# A nanobody against a bacterial putative transcriptional regulator

The starting design is a nanobody (VHH) modelled with all three CDR loops against a bacterial protein of the putative transcriptional regulator superfamily. The structures and binding effects described here are all computed, and none has been measured.

Target sequence: MHALPLPPERCPLARTAAILCDRWTPLILRDLARGLDRFSQLERSVRGISPKTLSTRLKQLEAAGLIRRIESDGSHRRYGLTPRGEALIPLIRAMRDYGRTWLTH

Starting nanobody: EVQLVESGGGVVQPGRSLRLSCAASGFELEYYQMHWVRQAPGKGLEWIGNISLGEPPKYNPSLKSLVTISRDDSTNTLYLQMNSLRAEDTAIYYCARLVGIGYPAPNNYWGKGTLVTVSS

Modelled complex:
């Protein structure tokens, strides 16, 4: 086992930012909360995302315990927010509110 | 903490209209897909419809002509308008915030329901 550089503590903001601070993740989580829970719905609503990028992000979010696959009706896979993923929605709302005030006219 | 409280139920005569309310607290209603579901005596749950930001409400096709779902984001309240009520509309009416229809999840939230009895 190699030596581990273990700082005494890590910044909670930095750890949260590692989840939210990419172009796509806040939009995917927002749209899942809105009920857009199929791959094709998310691909359409998250403008500019490629199918490969969306697939990768969904796998990463699932591995992080923020979303889960929910039972499909037999034709399409659906995704849902976990309780841990839902806890991010207030932060995403704050991001939108800032953008509405300061970044869009 | 998330709470959903339905109100507006009671005894109504056939042919009349009724509006149910669902007061939401602990979250902003606008950010979530919300559902109305009912359960008639001795029957299973029947989905009535849902509403999400940026989409028209969706309805169970068998109920579409009888119901309208709306919301008031300023009061954080969801509504179900029901018209031309019939005896078969007698049920407990629930509002719900669900991960998915019929999907058990710890982050599903249900109100306690409000009883509507349609009786002459």
């Amino acid at each position: 086992m190699h030596a581990l550089p273990l700082p005494p503590e890590r910044c909670p903001l930095a750890r949260t930012a590692a989840i939210l601070c990419d172009r796509w993740t806040p939009l995917i989580l927002r749209d899942l909360a809105r009920g857009l829970d199929r791959f094709s719905q998310l691909e359409r609503s998250v403008r500019g995302i490629s199918p490969k990028t969306l697939s990768t992000r969904l796998k990463q979010l699932e591995a992080a315990g923020l979303i889960r696959r929910i039972e499909s009706d037999g034709s399409h896979r659906r995704y849902g927010l976990t309780p841990r993923g839902e806890a991010l929605i207030p932060l995403i709302r704050a991001m939108r509110d800032y953008g509405r005030t300061w970044l869009t006219h | 903490e998330v709470q959903l409280v339905e109100s507006g139920g009671g005894v109504v005569q056939p042919g009349r209209s009724l509006r149910l309310s669902c007061a939401a607290s602990g979250f902003e209603l606008e950010y979530y897909q919300m559902h109305w579901v009912r359960q008639a005596p001795g029957k299973g749950l029947e989905w009535i419809g849902n509403i999400s930001l940026g989409e028209p409400p969706k309805y169970n096709p068998s109920l579409k002509s009888l119901v309208t779902i709306s919301r008031d984001d300023s009061t954080n309240t969801l509504y179900l308008q029901m018209n031309s009520l019939r005896a078969e509309d007698t049920a407990i009416y629930y509002c719900a915030r669900l991960v998915g229809i019929g999907y058990p999840a710890p982050n599903n939230y249900w109100g306690k329901g409000t009883l509507v009895t349609v009786s002459s």

Numbering runs sequentially along each chain and follows no antibody scheme. In CDR1, E28 and E30 form salt bridges with target R93 and R96, respectively. Binder Y31 lies against target I89, R93 and R96, binder Y32 covers target A33 and I89, and binder Q33 shares a backbone hydrogen bond with target A33. In CDR2, S52 hydrogen-bonds to the backbone of target R34. In CDR3, R97 pairs with target E86, V99 and Y103 rest on target I70, and P106 and N107 meet target P83.

Each variant is made from, and compared with, the best design so far, called the incumbent. Every replacement is in the binder.

## 1. N107L

N107L seems to hurt predicted binding. The asparagine hydrogen-bonds to target E86 and the backbone of target L81, whereas the leucine variant cannot be placed reliably. A leucine side chain can make neither bond, which is the likely cost.

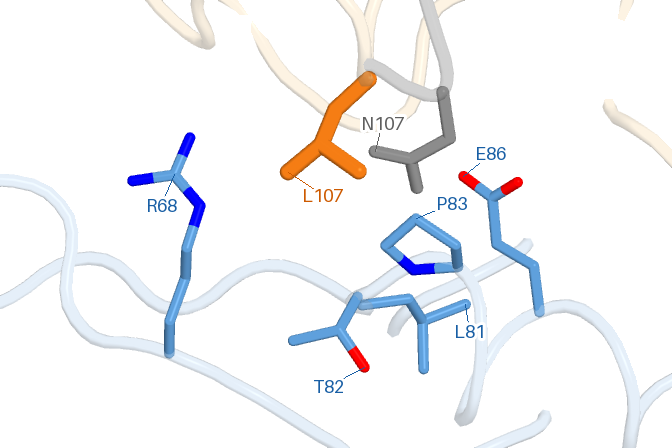
N107L beside target R68, L81, P83 and E86, with the old side chain gray, the new one orange and target residues blue. Throughout, dashed lines are the polar contacts of just the one model drawn; a bond that most other predictions lack is treated as absent in the text.

## 2. E28I, E30D and R97Q

This mutant is expected to bind less avidly than the incumbent. The original residues form salt bridges with target R93, R96 and E86, respectively, and without them no dependable pose emerges. Lost charge pairing is a plausible cause, though the share of each replacement is unknown.

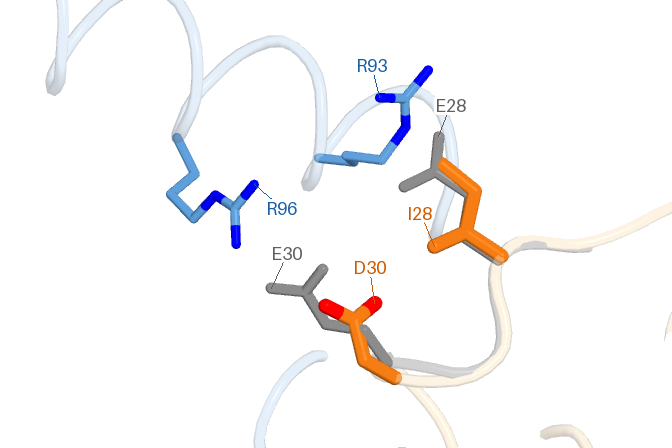
E30D and E28I near target R93 and R96, laid onto the earlier design's pose.

## 3. Y32L

With Y32L, computed affinity decreases. The CDR1 tyrosine lies on target A33 and I89, and with leucine the binding geometry becomes uncertain. Leucine is also hydrophobic, so the patch may need the breadth of a flat ring.

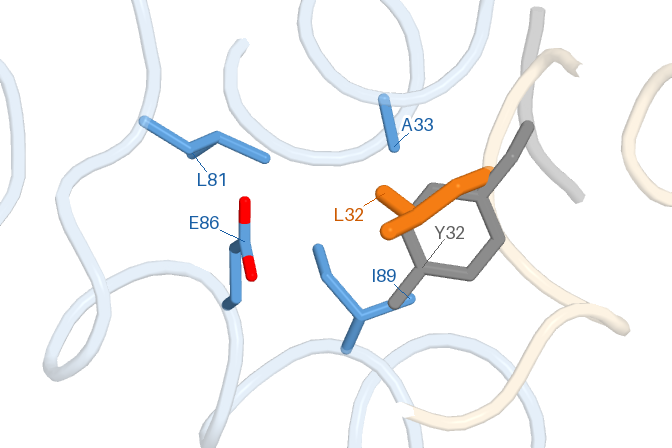
Y32L with target A33, L81, E86 and I89.

## 4. Y103A

In the prediction, Y103A appears to harm binding. This CDR3 tyrosine leans on target R68 and I70, while the alanine variant has no settled position. A methyl group is probably too short to cover that surface.

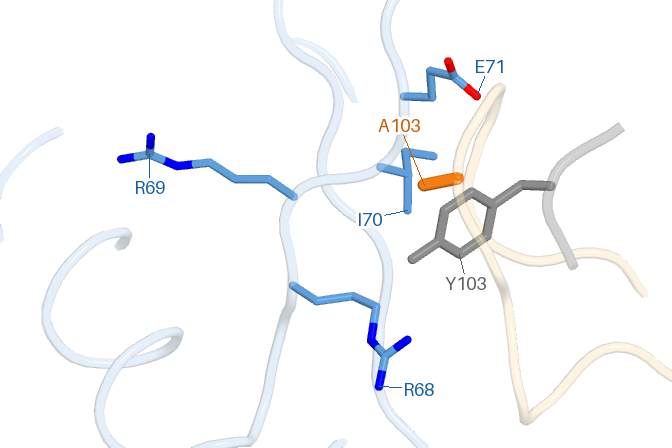
Y103A near target R68, I70 and E71, superimposed on the earlier design's pose.

## 5. L53E

The L53E mutant is predicted to bind far more avidly than the incumbent, and takes its place. The CDR2 leucine only grazes target R34. Glutamate makes a backbone hydrogen bond with that residue and a salt bridge with target R96. The gain likely comes from putting an acid among arginines, where a hydrocarbon has little to do.

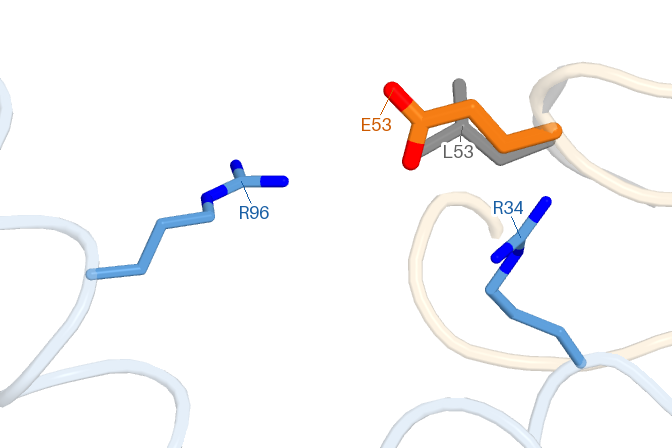
L53E with target R34 and R96.

## 6. Y109H

With Y109H, modelled affinity drops sharply. The CDR3 tyrosine has only marginal contact with target E86, yet the histidine variant yields no trustworthy complex. The contacts do not explain so large a loss.

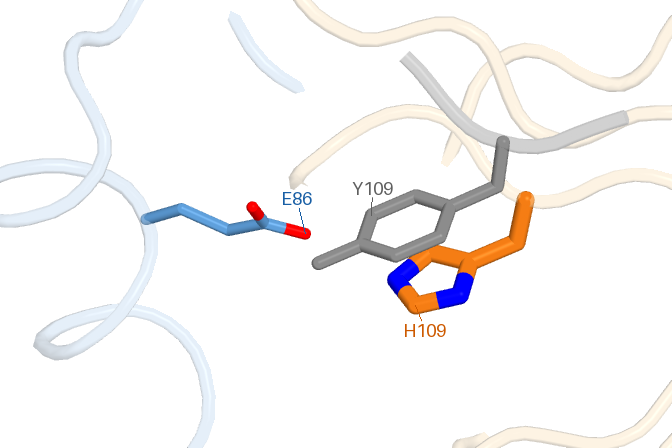
Y109H beside target E86.

## 7. Y32V

Y32V seems to hurt predicted binding badly. In the incumbent, the ring spans target A33, E86 and I89, but the valine variant's placement is unresolved. A short, branched side chain presumably cannot cover the same area, in keeping with the leucine result.

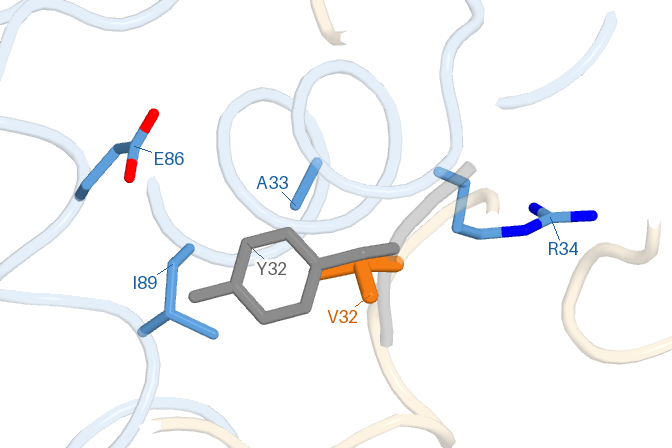
Y32V with target A33, R34, E86 and I89.

## 8. Y109N

The Y109N mutant is expected to bind much less avidly than the incumbent. Again a residue that merely brushes target E86 is replaced, and the pose becomes doubtful. Tyrosine may support the shape of CDR3, although the contacts cannot establish this.

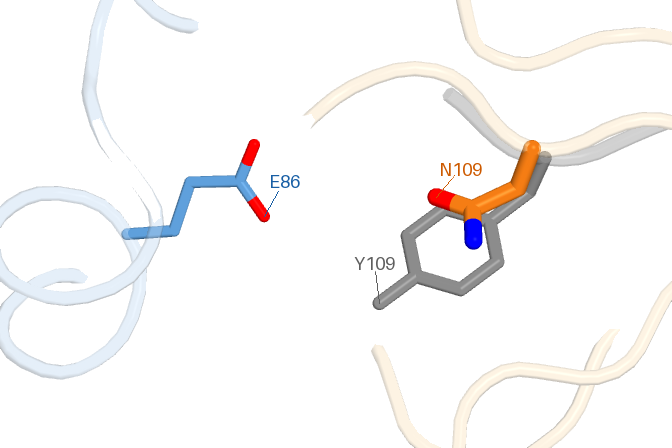
Y109N beside target E86.

## 9. E30Y, G54Q and A105N

These replacements bring a steep fall in computed affinity. Binder E30 bridges to target R96 and R100, binder G54 scarcely meets target R34, and binder A105 has no lasting partner. The variant has no reliable pose to inspect. Losing the acid could be responsible, but so could losing glycine's backbone freedom in CDR2.

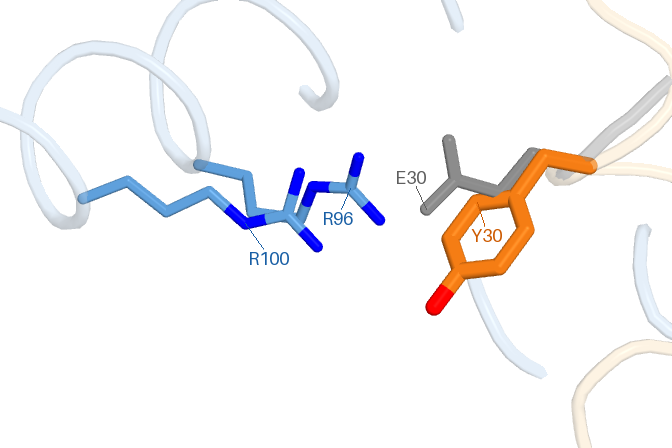
E30Y near target R96 and R100, laid onto the earlier design's pose.

## 10. Y31D, E53S and P106E

This combination appears to weaken modelled binding. D31 turns the tyrosine's contacts with target R93 and R96 into salt bridges, and E106 exchanges packing on target P83 for a bridge to target R68. However, S53 gives up the bonds to target R34 and R96, and binder N107 loses its hold on target E86. These losses may outweigh the new charge pairs.

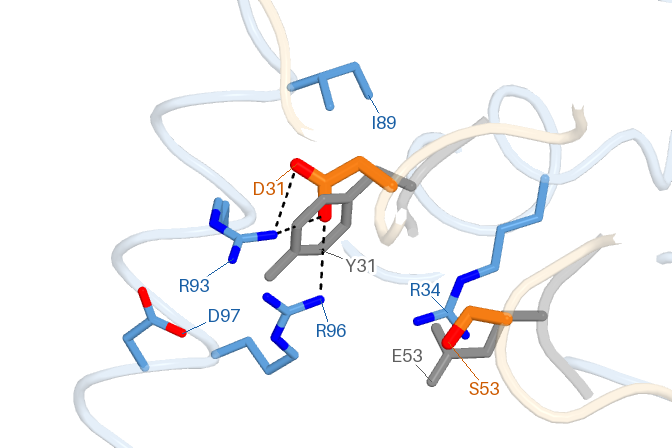
Y31D and E53S with target R34, I89, R93 and R96.

## 11. Y31N, Q33Y and Y109H

This mutant is predicted to bind far less avidly than the incumbent. It removes a ring from target R93 and R96 and puts a bulkier residue where glutamine meets target A33 and G35. Its own contacts cannot be assigned with confidence. Y109H alone is already very costly, so little can be inferred about the other two replacements.

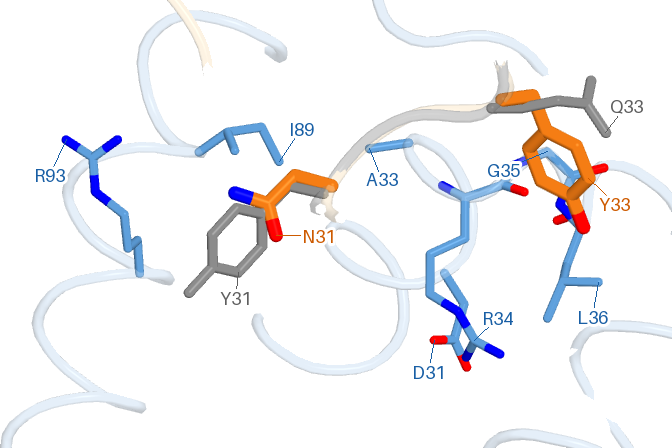
Y31N and Q33Y near target A33, G35, I89 and R93, superimposed on the earlier design's pose.

## 12. Y31D, Y103E and A105S

With these replacements, predicted affinity increases, and all three join L53E in the new incumbent. D31 lies against target I89 and forms salt bridges with target R93 and R96, although binder E28 loses its own bridge. E103 keeps the tyrosine's contact with target I70 and adds a salt bridge to target R68. That arginine also gains a backbone hydrogen bond with binder P104 and a faint touch from S105. Better charge matching is a reasonable explanation, but the credit belongs to the set.

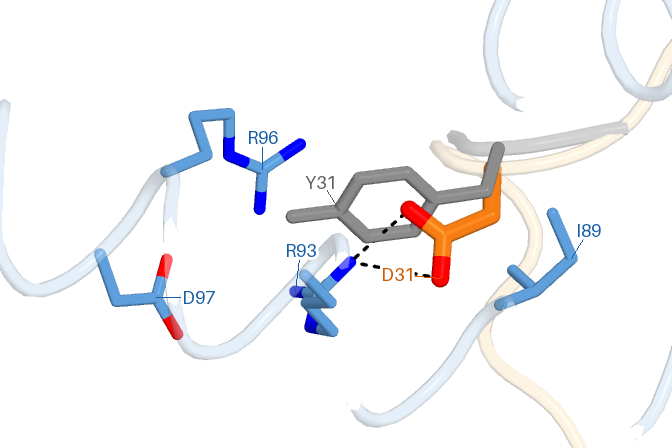
Y31D with target I89, R93, R96 and D97.

## 13. E28T, S52D and P106E

This set seems to damage computed binding severely. Each new residue finds a partner: T28 hydrogen-bonds to target R93, D52 pairs with target R34, and E106 pairs with target R68. But the nanobody shifts, so that binder Q33 loses its backbone bond to target A33 and its contact with target G35, while binder Y32 leaves target E86. The added salt bridges apparently cannot make up for the disturbed fit.

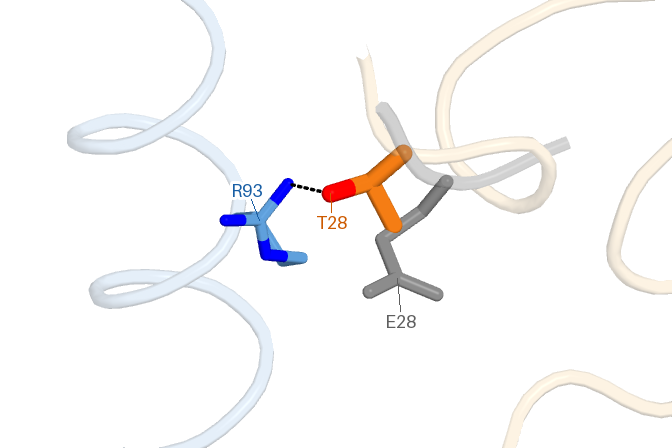
E28T beside target R93.

## 14. Y32F

The Y32F mutant is expected to bind more avidly than the incumbent, and is carried forward. Phenylalanine covers target A33, E86 and I89 just as tyrosine does. Elsewhere, binder E103 gains packing against target R68, and binder V99 loses contact with target G80. The contacts do not clearly explain the gain, though the hydroxyl may be unwelcome on this partly nonpolar patch.

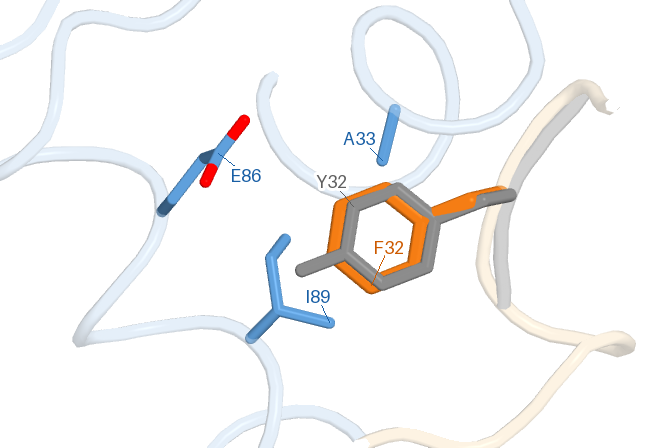
Y32F with target A33, E86 and I89.

## 15. F32I

With F32I, modelled affinity decreases greatly. The ring over target A33, E86 and I89 is gone, and no convincing pose remains. Isoleucine, leucine and valine all fare poorly here, suggesting that aromatic shape matters beyond hydrophobicity.

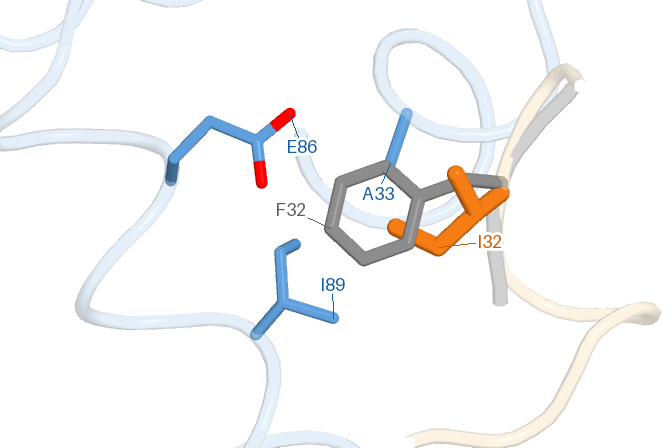
F32I with target A33, E86 and I89.

## 16. E28R, E103P and N107R

Together these replacements appear very harmful to predicted binding. R28 still lies against target R93, now with a like charge. P103 keeps none of the glutamate's contacts with target R68, I70 and E71. R107 touches target P83 but lacks the hydrogen bonds to target L81 and E86. Binder E30 also loses its bridges to target R93 and R100. Any of these changes could contribute.

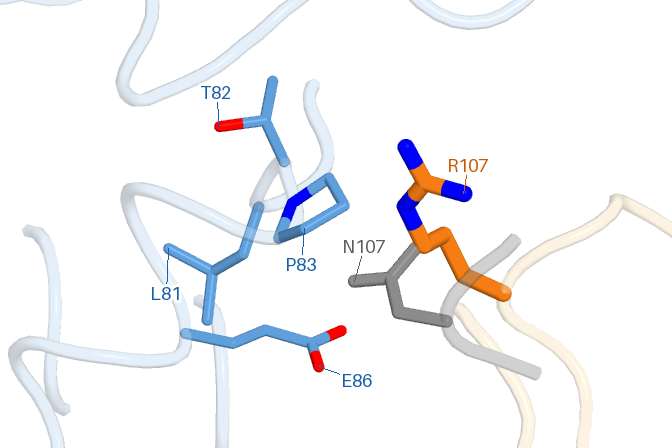
N107R with target L81, T82, P83 and E86.

## 17. E53R, E55D and E103V

This mutant is predicted to bind about as well as the incumbent, which stays. By this stage binder E53 simply rests on target R34, without its earlier salt bridge. R53 makes a backbone hydrogen bond there but brings positive charge near target R30, R96 and R100. D55 trades a glancing contact with target L36 for a salt bridge with target R34, and V103 holds target I70 while releasing R68 and E71. Gains and losses may cancel, so no single replacement can be called neutral.

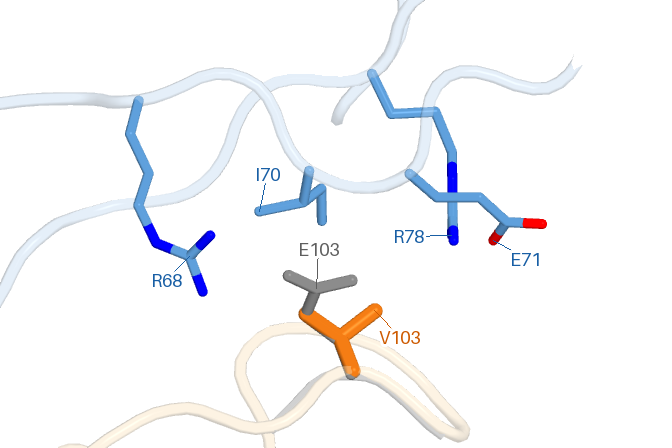
E103V with target R68, I70, E71 and R78.

## 18. R97L

With R97L, computed affinity falls steeply. The CDR3 arginine forms a salt bridge with target E86, and the leucine variant has no well-defined binding position. Shorter and uncharged, leucine probably leaves that acid without a counter-charge.

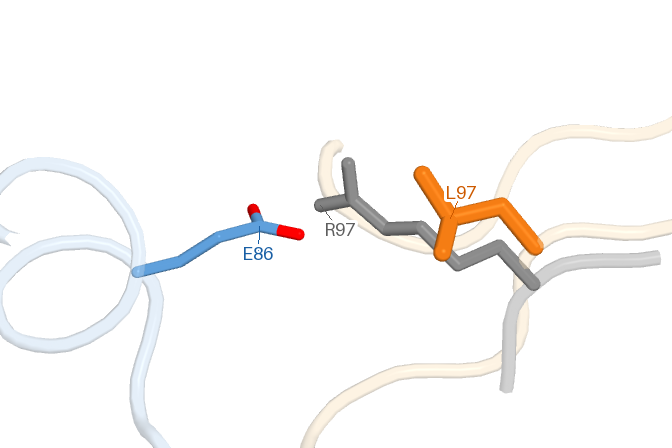
R97L beside target E86.

## The final design

The best design is variant 14, which carries Y31D, Y32F, L53E, Y103E and A105S. Its interface is modelled with confidence, and it is predicted to bind far better than the start.

Final sequence: EVQLVESGGGVVQPGRSLRLSCAASGFELEDFQMHWVRQAPGKGLEWIGNISEGEPPKYNPSLKSLVTISRDDSTNTLYLQMNSLRAEDTAIYYCARLVGIGEPSPNNYWGKGTLVTVSS

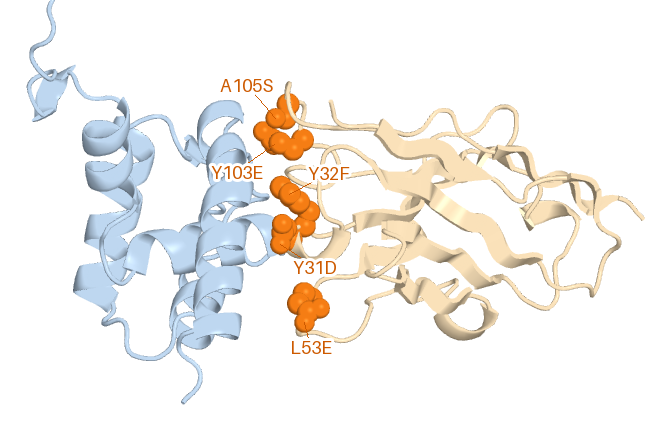
The final complex, with the target pale blue, the binder pale orange and the side chains that differ from the start as orange spheres.

## What this target wants from a binder

The predictions favor acidic side chains facing the target's arginines. Binder E30 and D31 meet the helical stretch bearing target R93, R96 and R100, and binder E103 pairs with target R68 while still reaching I70, although these acids are assessed only in combinations. Glutamate in place of leucine at binder position 53, beside target R34, gives a large predicted gain by itself.

Around target E86, the preferences are more particular. The models favor an aromatic ring at binder position 32, preferably phenylalanine, over target A33 and I89. They also favor arginine at binder position 97 for the salt bridge, asparagine at 107 for its hydrogen bonds, and tyrosine at 109 for reasons the contacts leave open.

The predictions argue against aliphatic residues at position 32, trimming position 103 to alanine, and leucine at 97 or 107. Extra acid is no guarantee either, since both combinations containing P106E gain salt bridges and still fare worse. New charge pairs look most useful when they preserve the existing fit, including the hydrogen bonds from binder Q33 to target A33 and from binder N107 to target L81 and E86.